# Editing a nanobody against a TerB family protein

The target is a TerB family tellurite resistance protein from Okeania.

Target sequence: MNSAAENIVKLAALASVIDGKATDEEKNFIVIEGSHLLKTSEDEIRGLMDLWIGIYQSKGAANNPGTALNLALEVLKPLKSSQKHLAFHICEEVIHIDKKVTESELPFIMALQGLVFS

Starting nanobody, numbered sequentially rather than by an antibody scheme: DVQLVESGGGLVQPGGSLRLSCAASGFTFSTYAMGWFRQAPGKEREFIGAIRLSSGNTYYAVSEKGRFTISRDNSKNTLYLQMNSLRPEDTAVYYCAALTEVSVGGSLRFYAYWGQGTLVTVSS

The two are predicted to dock like this:
């Protein structure tokens, strides 16, 4: 897996923890869609997801959109514009899995939308 | 369409305070949040903070902790940014934004409306 694909998976992991917990539905979505979009095995993406969900939880991203945003900016910084757009759309799909945008997800996604598409 | 107009920018001395206003209209049920961004000359756009319209809960970027306060007057559809202890590095164009969702080909997408900005200059 190249470094851009790894960063996209990291951002998806971050999006999945913002409301407190990554659900199995969110993880399965990222694994399946990530495998197709990033041309990487499901096992490799699942391993990276599990690792970074744990890391972002330990860094205090859950229910803390300011901390989550700072972490997201580090992940986005080395990406090209097209890669940032792809990462954002994956975050959009993760957030919409249950068709509800949570309290913590809203300011996070607003900030990213404004920064990525500025 | 959502329409946003910022006002209240101007010249202020270091250590001073300023309150920006954003007059908003055209909200729908899919308009979820408003927020403030800024862009200093030669720098990338920076997120300041946001308010969720349904709850009134506010959220701030870590870098702006403690000096800036977002509030809203629901009866006037006006968003405020109170800025205290201003420094020369706060000099920027400040933008109000509103976040909505739209359906594109059956998928939900986030879309932001933007004001034209108001200039804040912090200088002795």
């Amino acid at each position: 897996m190249n470094s851009a694909a790894e960063n996209i998976v990291k951002l998806a992991a971050l999006a999945s923890v913002i409301d407190g917990k990554a659900t199995d539905e969110e993880k399965n979505f990222i694994v399946i869609e990530g495998s197709h979009l990033l041309k990487t095995s499901e096992d490799e993406i699942r391993g990276l997801m599990d690792l970074w969900i744990g890391i972002y939880q330990s860094k205090g991203a859950a229910n803390n959109p300011g901390t989550a945003l700072n972490l997201a900016l580090e992940v986005l910084k080395p990406l090209k514009s097209s890669q940032k757009h792809l990462a954002f759309h994956i975050c959009e799909e993760v957030i919409h899995i249950d068709k509800k945008v949570t309290e913590s997800e809203l300011p996070f996604i607003m900030a990213l939308q404004g920064l990525v598409f500025s | 369409d959502v329409q946003l107009v910022e006002s209240g920018g101007g010249l202020v001395q270091p250590g001073g305070s300023l309150r920006l206003s954003c007059a908003a209209s055209g909200f729908t049920f899919s308009t979820y949040a408003m927020g403030w961004f800024r862009q200093a000359p030669g720098k990338e756009r920076e997120f300041i903070g946001a308010i969720r319209l349904s709850s009134g809960n506010t959220y701030y970027a870590v870098s702006e902790k403690g000096r800036f306060t977002i509030s809203r007057d629901n009866s006037k559809n006006t968003l405020y940014l109170q800025m205290n202890s201003l420094r020369p590095e706060d000099t920027a164009v400040y933008y109000c934004a509103a976040l909505t969702e739209v359906s594109v080909g059956g998928s939900l997408r986030f879309y932001a409306y933007w004001g034209q900005g108001t200039l804040v200059t912090v200088s002795s």

All structures here were computed, and every verdict on binding is a prediction from a modelled interface, not a measurement.

## 1. F110→M

The F110→M variant's affinity was estimated to be lower than that of the baseline, the starting nanobody. In CDR3, F110 had rested against the target's F88, E92, I95, H96, V101 and I109. Methionine kept the backbone hydrogen bond to E92 but let go of F88, I95 and V101, suggesting that a slim, flexible chain cannot fill this site as a ring does.

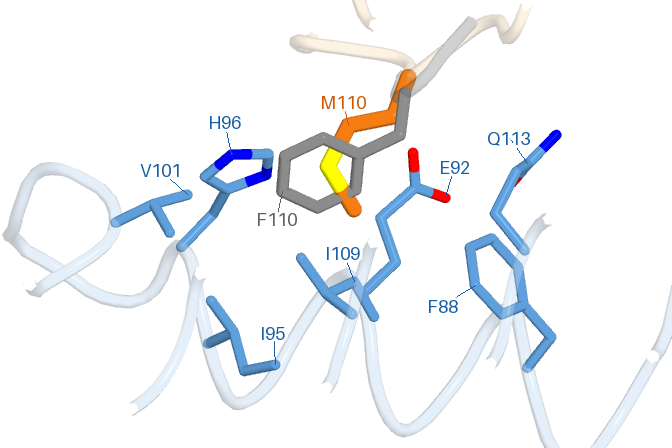
F110→M among target F88, E92, I95, H96, V101 and I109, with the old side chain gray, the new one orange and target residues blue. Only one of the repeated predictions is pictured each time, with dashes for its possible hydrogen bonds; the text goes by what most predictions agree on, which may be fewer bonds.

## 2. E101→K

With E101→K, the nanobody was predicted to grip the target far less well. This CDR3 glutamate had leaned on target H96 and hydrogen-bonded to it. The lysine variant could not be placed reliably, so its contacts are unknown, but replacing a hydrogen-bond acceptor with a positively charged donor plausibly spoiled that pairing.

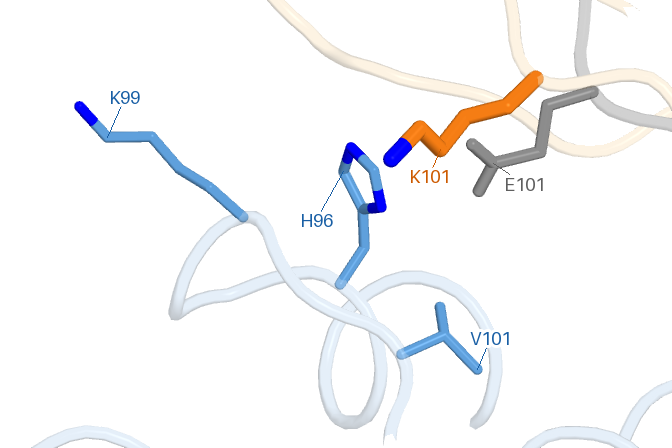
E101→K beside target H96, K99 and V101.

## 3. L99→Y

The L99→Y edit in CDR3 compromised predicted affinity. Leucine had touched target L106 and M110; tyrosine left L106, reached Q113 and hydrogen-bonded to the M110 backbone. Around it, binder A33 and A50 gained contact with target M110, while binder F37 lost both M110 and L115. The larger ring probably disturbed more packing than its new bond could repay.

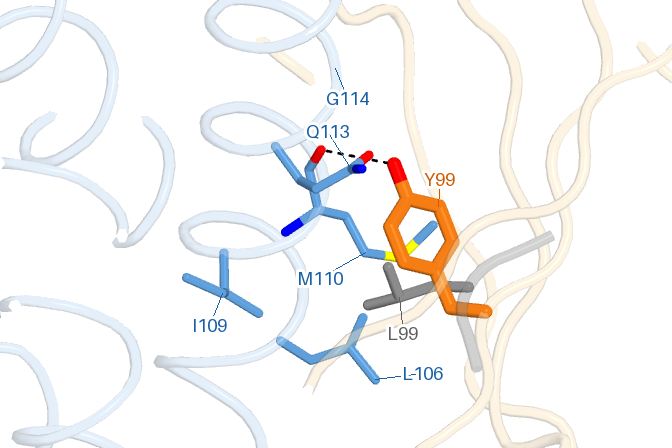
L99→Y with target L106, I109, M110 and Q113.

## 4. A33→K

Under A33→K, modelled binding was far worse. The small CDR1 alanine had sat against target L106, and with lysine no trustworthy arrangement of the complex emerged. A long, charged side chain is presumably hard to accommodate against this nonpolar surface.

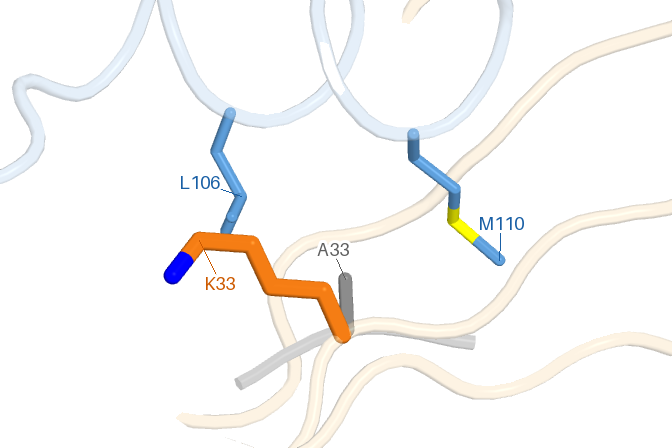
A33→K laid onto the baseline's pose, near target L106 and M110.

## 5. R52→G

Applied to CDR2, R52→G was predicted to benefit binding, and it became the baseline. Arginine had looked useful, with a salt bridge to target E103, packing against E103 and L106, and hydrogen bonds to the V101 and T102 backbone. Glycine only grazed E103, and binder S55 and Y59 lost their hydrogen bonds to that residue too.

In exchange, the binder's L53 backbone bonded to E103, and binder F47 and A50 reached target L115 and P107, respectively. Removing the long side chain may have let the surrounding surface settle more comfortably.

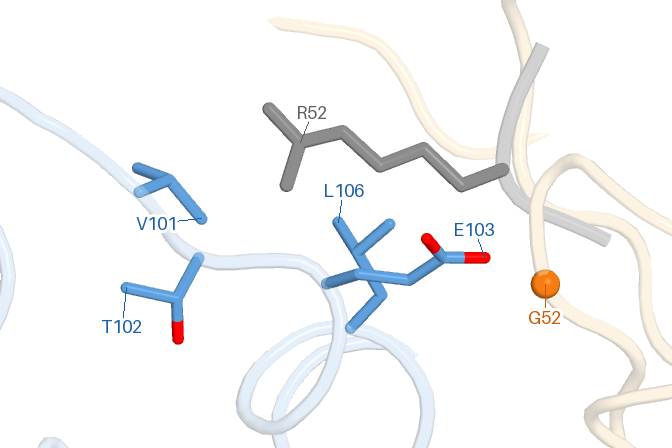
R52→G facing target V101, T102, E103 and L106.

## 6. L108→Y

For the L108→Y variant, binding was expected to deteriorate. The CDR3 leucine had lain against target H96 while its backbone hydrogen-bonded to that residue. Tyrosine still touched H96 and extended to target K99, but the bond disappeared, as did the packing of binder R109 against target E92. Fitting the ring may have pulled the loop slightly out of position.

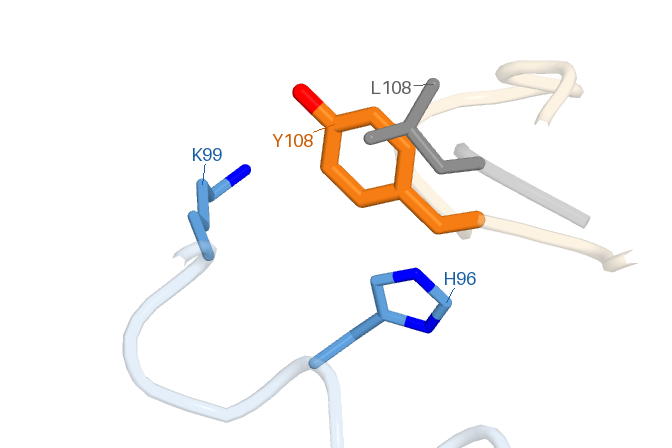
L108→Y next to target H96 and K99.

## 7. Y111→I

The Y111→I variant's affinity was estimated to exceed the baseline's, so the edit was carried forward alongside G52. This CDR3 tyrosine had only brushed target Q113, and isoleucine made no lasting contact. Hydrogen bonds from binder R45 to the target's G114 backbone and from binder L53 to target E103 were lost. The contacts do not explain the gain.

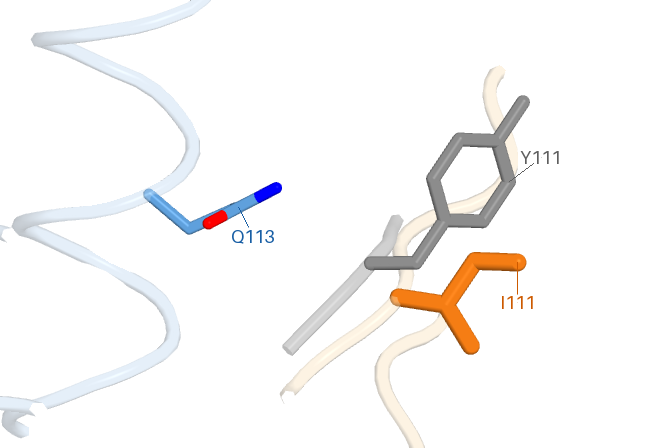
Y111→I near target Q113.

## 8. L108→E

With L108→E, the computed grip on the target was much weaker. Leucine's packing and backbone bond at target H96 gave way to a complex too uncertain to interpret. Together with the tyrosine result, this suggests that the position suits a moderately sized aliphatic side chain.

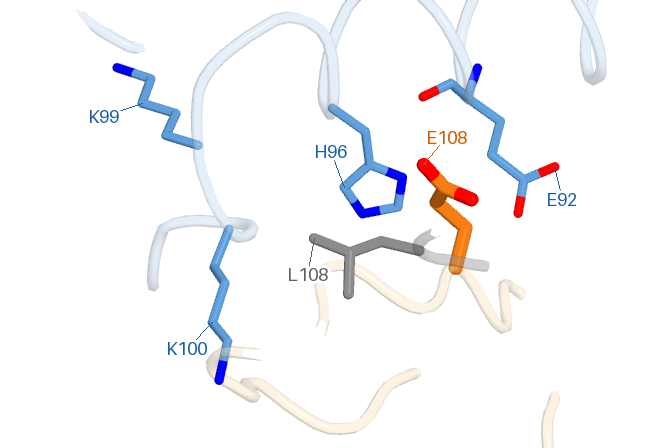
L108→E laid onto the baseline's pose, with target E92, H96, K99 and K100.

## 9. F110→N

The F110→N edit severely reduced predicted affinity. In this baseline the ring contacted target E92, I95, H96, V101 and I109, whereas the asparagine variant found no dependable placement. Being both short and polar, asparagine probably surrendered even the partial hydrophobic cover that methionine had offered.

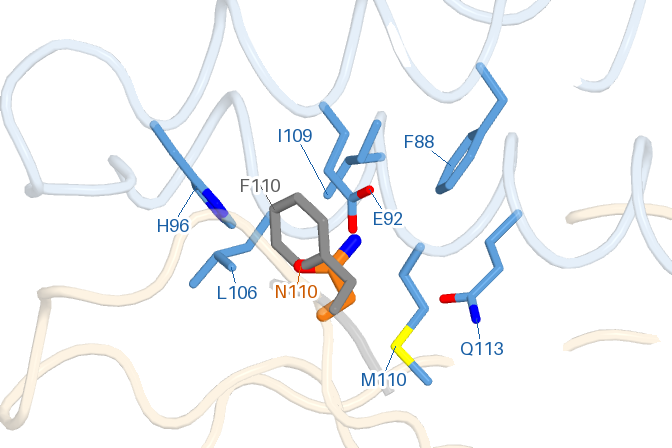
F110→N amid target F88, E92, H96, L106 and I109.

## 10. A50→D

Under A50→D, binding was predicted to be far worse. This CDR2 alanine had been tucked against target P107 and M110, and the aspartate variant had no well-defined binding geometry. The likely cost was stripping water from a carboxylate beside side chains that offer it no polar partner.

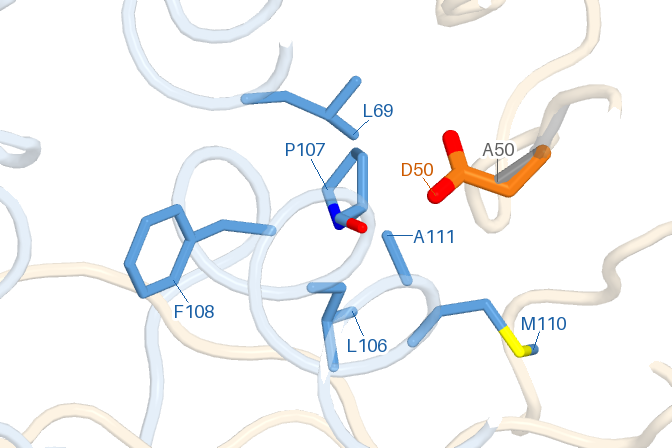
A50→D laid onto the baseline's pose, near target L69, P107, M110 and A111.

## 11. L99→W

L99→W was predicted to be highly detrimental to binding. By now leucine contacted target I109, M110 and Q113. Tryptophan held M110 and hydrogen-bonded to Q113 but lost I109, and binder F37 again parted from target M110. Both aromatic replacements thus added a hydrogen bond yet fared worse, which points to limited room here.

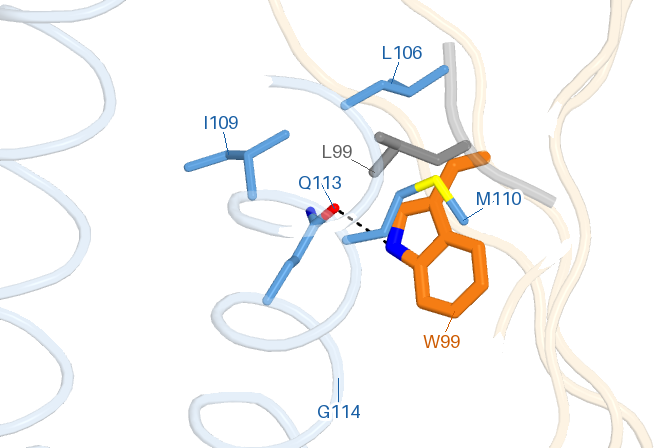
L99→W with target I109, M110, Q113 and G114.

## 12. G35→D

For the G35→D variant, modelled binding deteriorated sharply. The CDR1 glycine had made only glancing contact with target M110, and the variant could not be positioned with confidence. Glycine may matter for the space it leaves, where aspartate would put bulk and charge beside a hydrophobic residue.

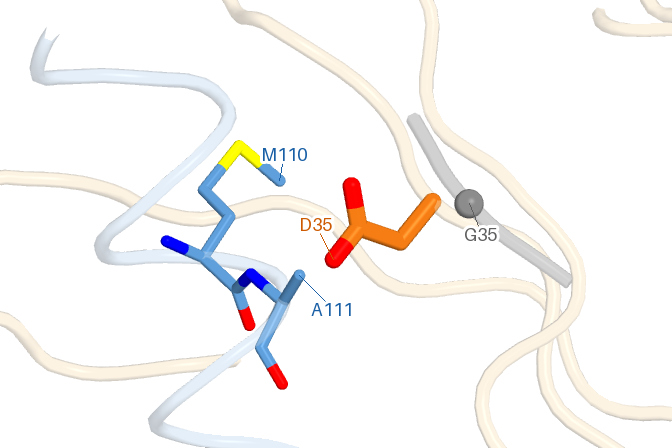
G35→D beside target M110 and A111.

## 13. S54→L

The S54→L variant's affinity was estimated to be far below the baseline's. Neither residue at this CDR2 position touched the target consistently. Nevertheless the nanobody shifted: its F37 and F47 lost target L115, and its Y60 backbone lost a hydrogen bond to target N70. The effect appears indirect, and local contacts do not reveal its cause.

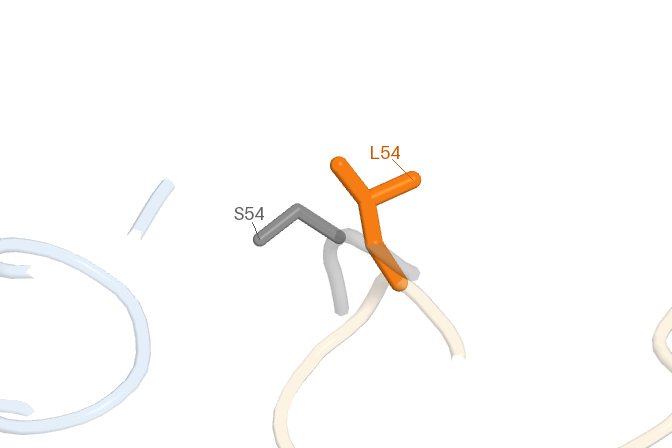
S54→L with the old binder laid onto the new pose and no target residue close enough to draw.

## 14. E101→R

With E101→R, the nanobody was expected to hold the target less tightly. Glutamate had hydrogen-bonded to target H96 and touched target V101. Arginine lay against both without making the bond, and binder A50 lost target M110. As with lysine, a positive side chain seemed a poor substitute for the acceptor facing H96.

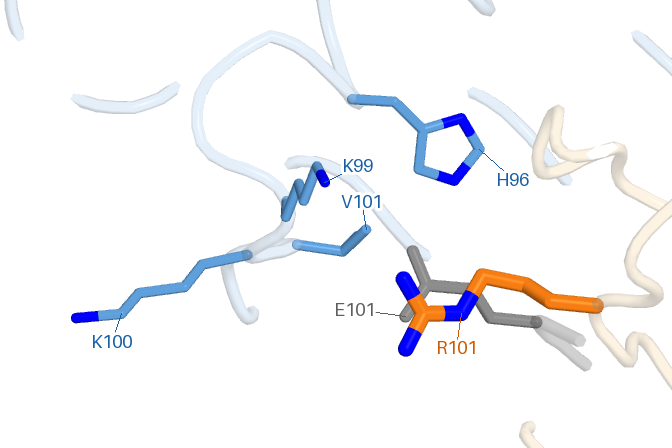
E101→R near target H96, K99, K100 and V101.

## 15. A33→W

The A33→W edit lowered predicted affinity. Where alanine had touched only target L106, tryptophan also reached E103 and P107. However, binder A50 lost P107 and binder L53 lost L106, so the indole apparently won its contacts at its neighbours' expense. Both edits here suggest a preference for a small residue.

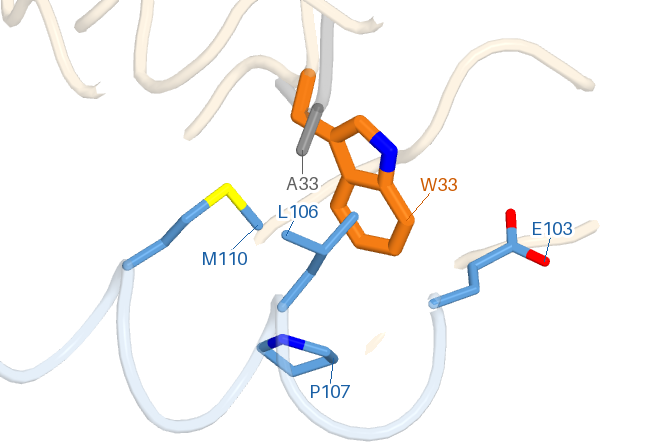
A33→W against target E103, L106, P107 and M110.

## 16. G52→V

Under G52→V, predicted binding was better, and the edit was kept. Glycine had no persistent contact in this baseline, whereas valine nestled against target E103 and L106. Binder S55 and Y59 regained their hydrogen bonds to E103, and binder Y32 returned to L106, although binder A33 and L53 left L106 and A50 left target P107. Valine plausibly restored some of the original arginine's packing without its length or charge.

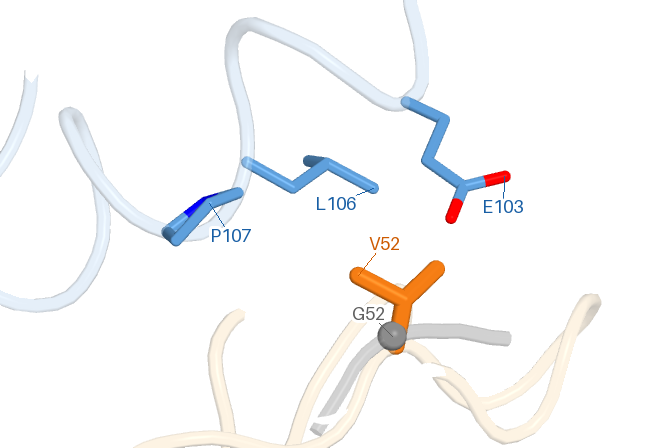
G52→V facing target E103, L106 and P107.

## The final design and what the target favors

The best design carried R52→V, reached by way of glycine, and Y111→I. It was predicted to bind far better than the starting nanobody, with a confidently modelled interface.

Final sequence: DVQLVESGGGLVQPGGSLRLSCAASGFTFSTYAMGWFRQAPGKEREFIGAIVLSSGNTYYAVSEKGRFTISRDNSKNTLYLQMNSLRPEDTAVYYCAALTEVSVGGSLRFIAYWGQGTLVTVSS

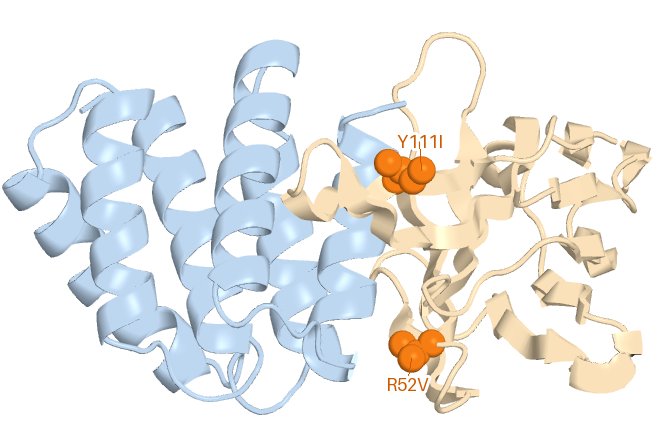
The whole final complex, with the target pale blue, the binder pale orange and the changed side chains, V52 and I111, as orange spheres.

The predictions favor a binder that fits the target's nonpolar helical surface without crowding it. In CDR3, that means phenylalanine at 110 against target I95, V101 and I109, and leucine at 99 against target I109 and M110. Framework F37 and F47 extended this cover over target A111 and L115, though neither was edited.

Around target H96, the models prefer the binder's glutamate at 101 and leucine at 108. Near target E103, they prefer a compact valine at binder position 52, with S55, N57 and Y59 supplying hydrogen bonds. Away from the main contacts, they favor isoleucine over tyrosine at 111 and serine over leucine at 54, for reasons that remain unclear.

The predictions argue for keeping binder positions 33, 35 and 50 small and uncharged, and against aromatic rings at 99 or 108, positive charge at 101, negative charge at 108, or losing the ring at 110. An added contact or hydrogen bond was a poor guide when it came at the cost of the surrounding fit.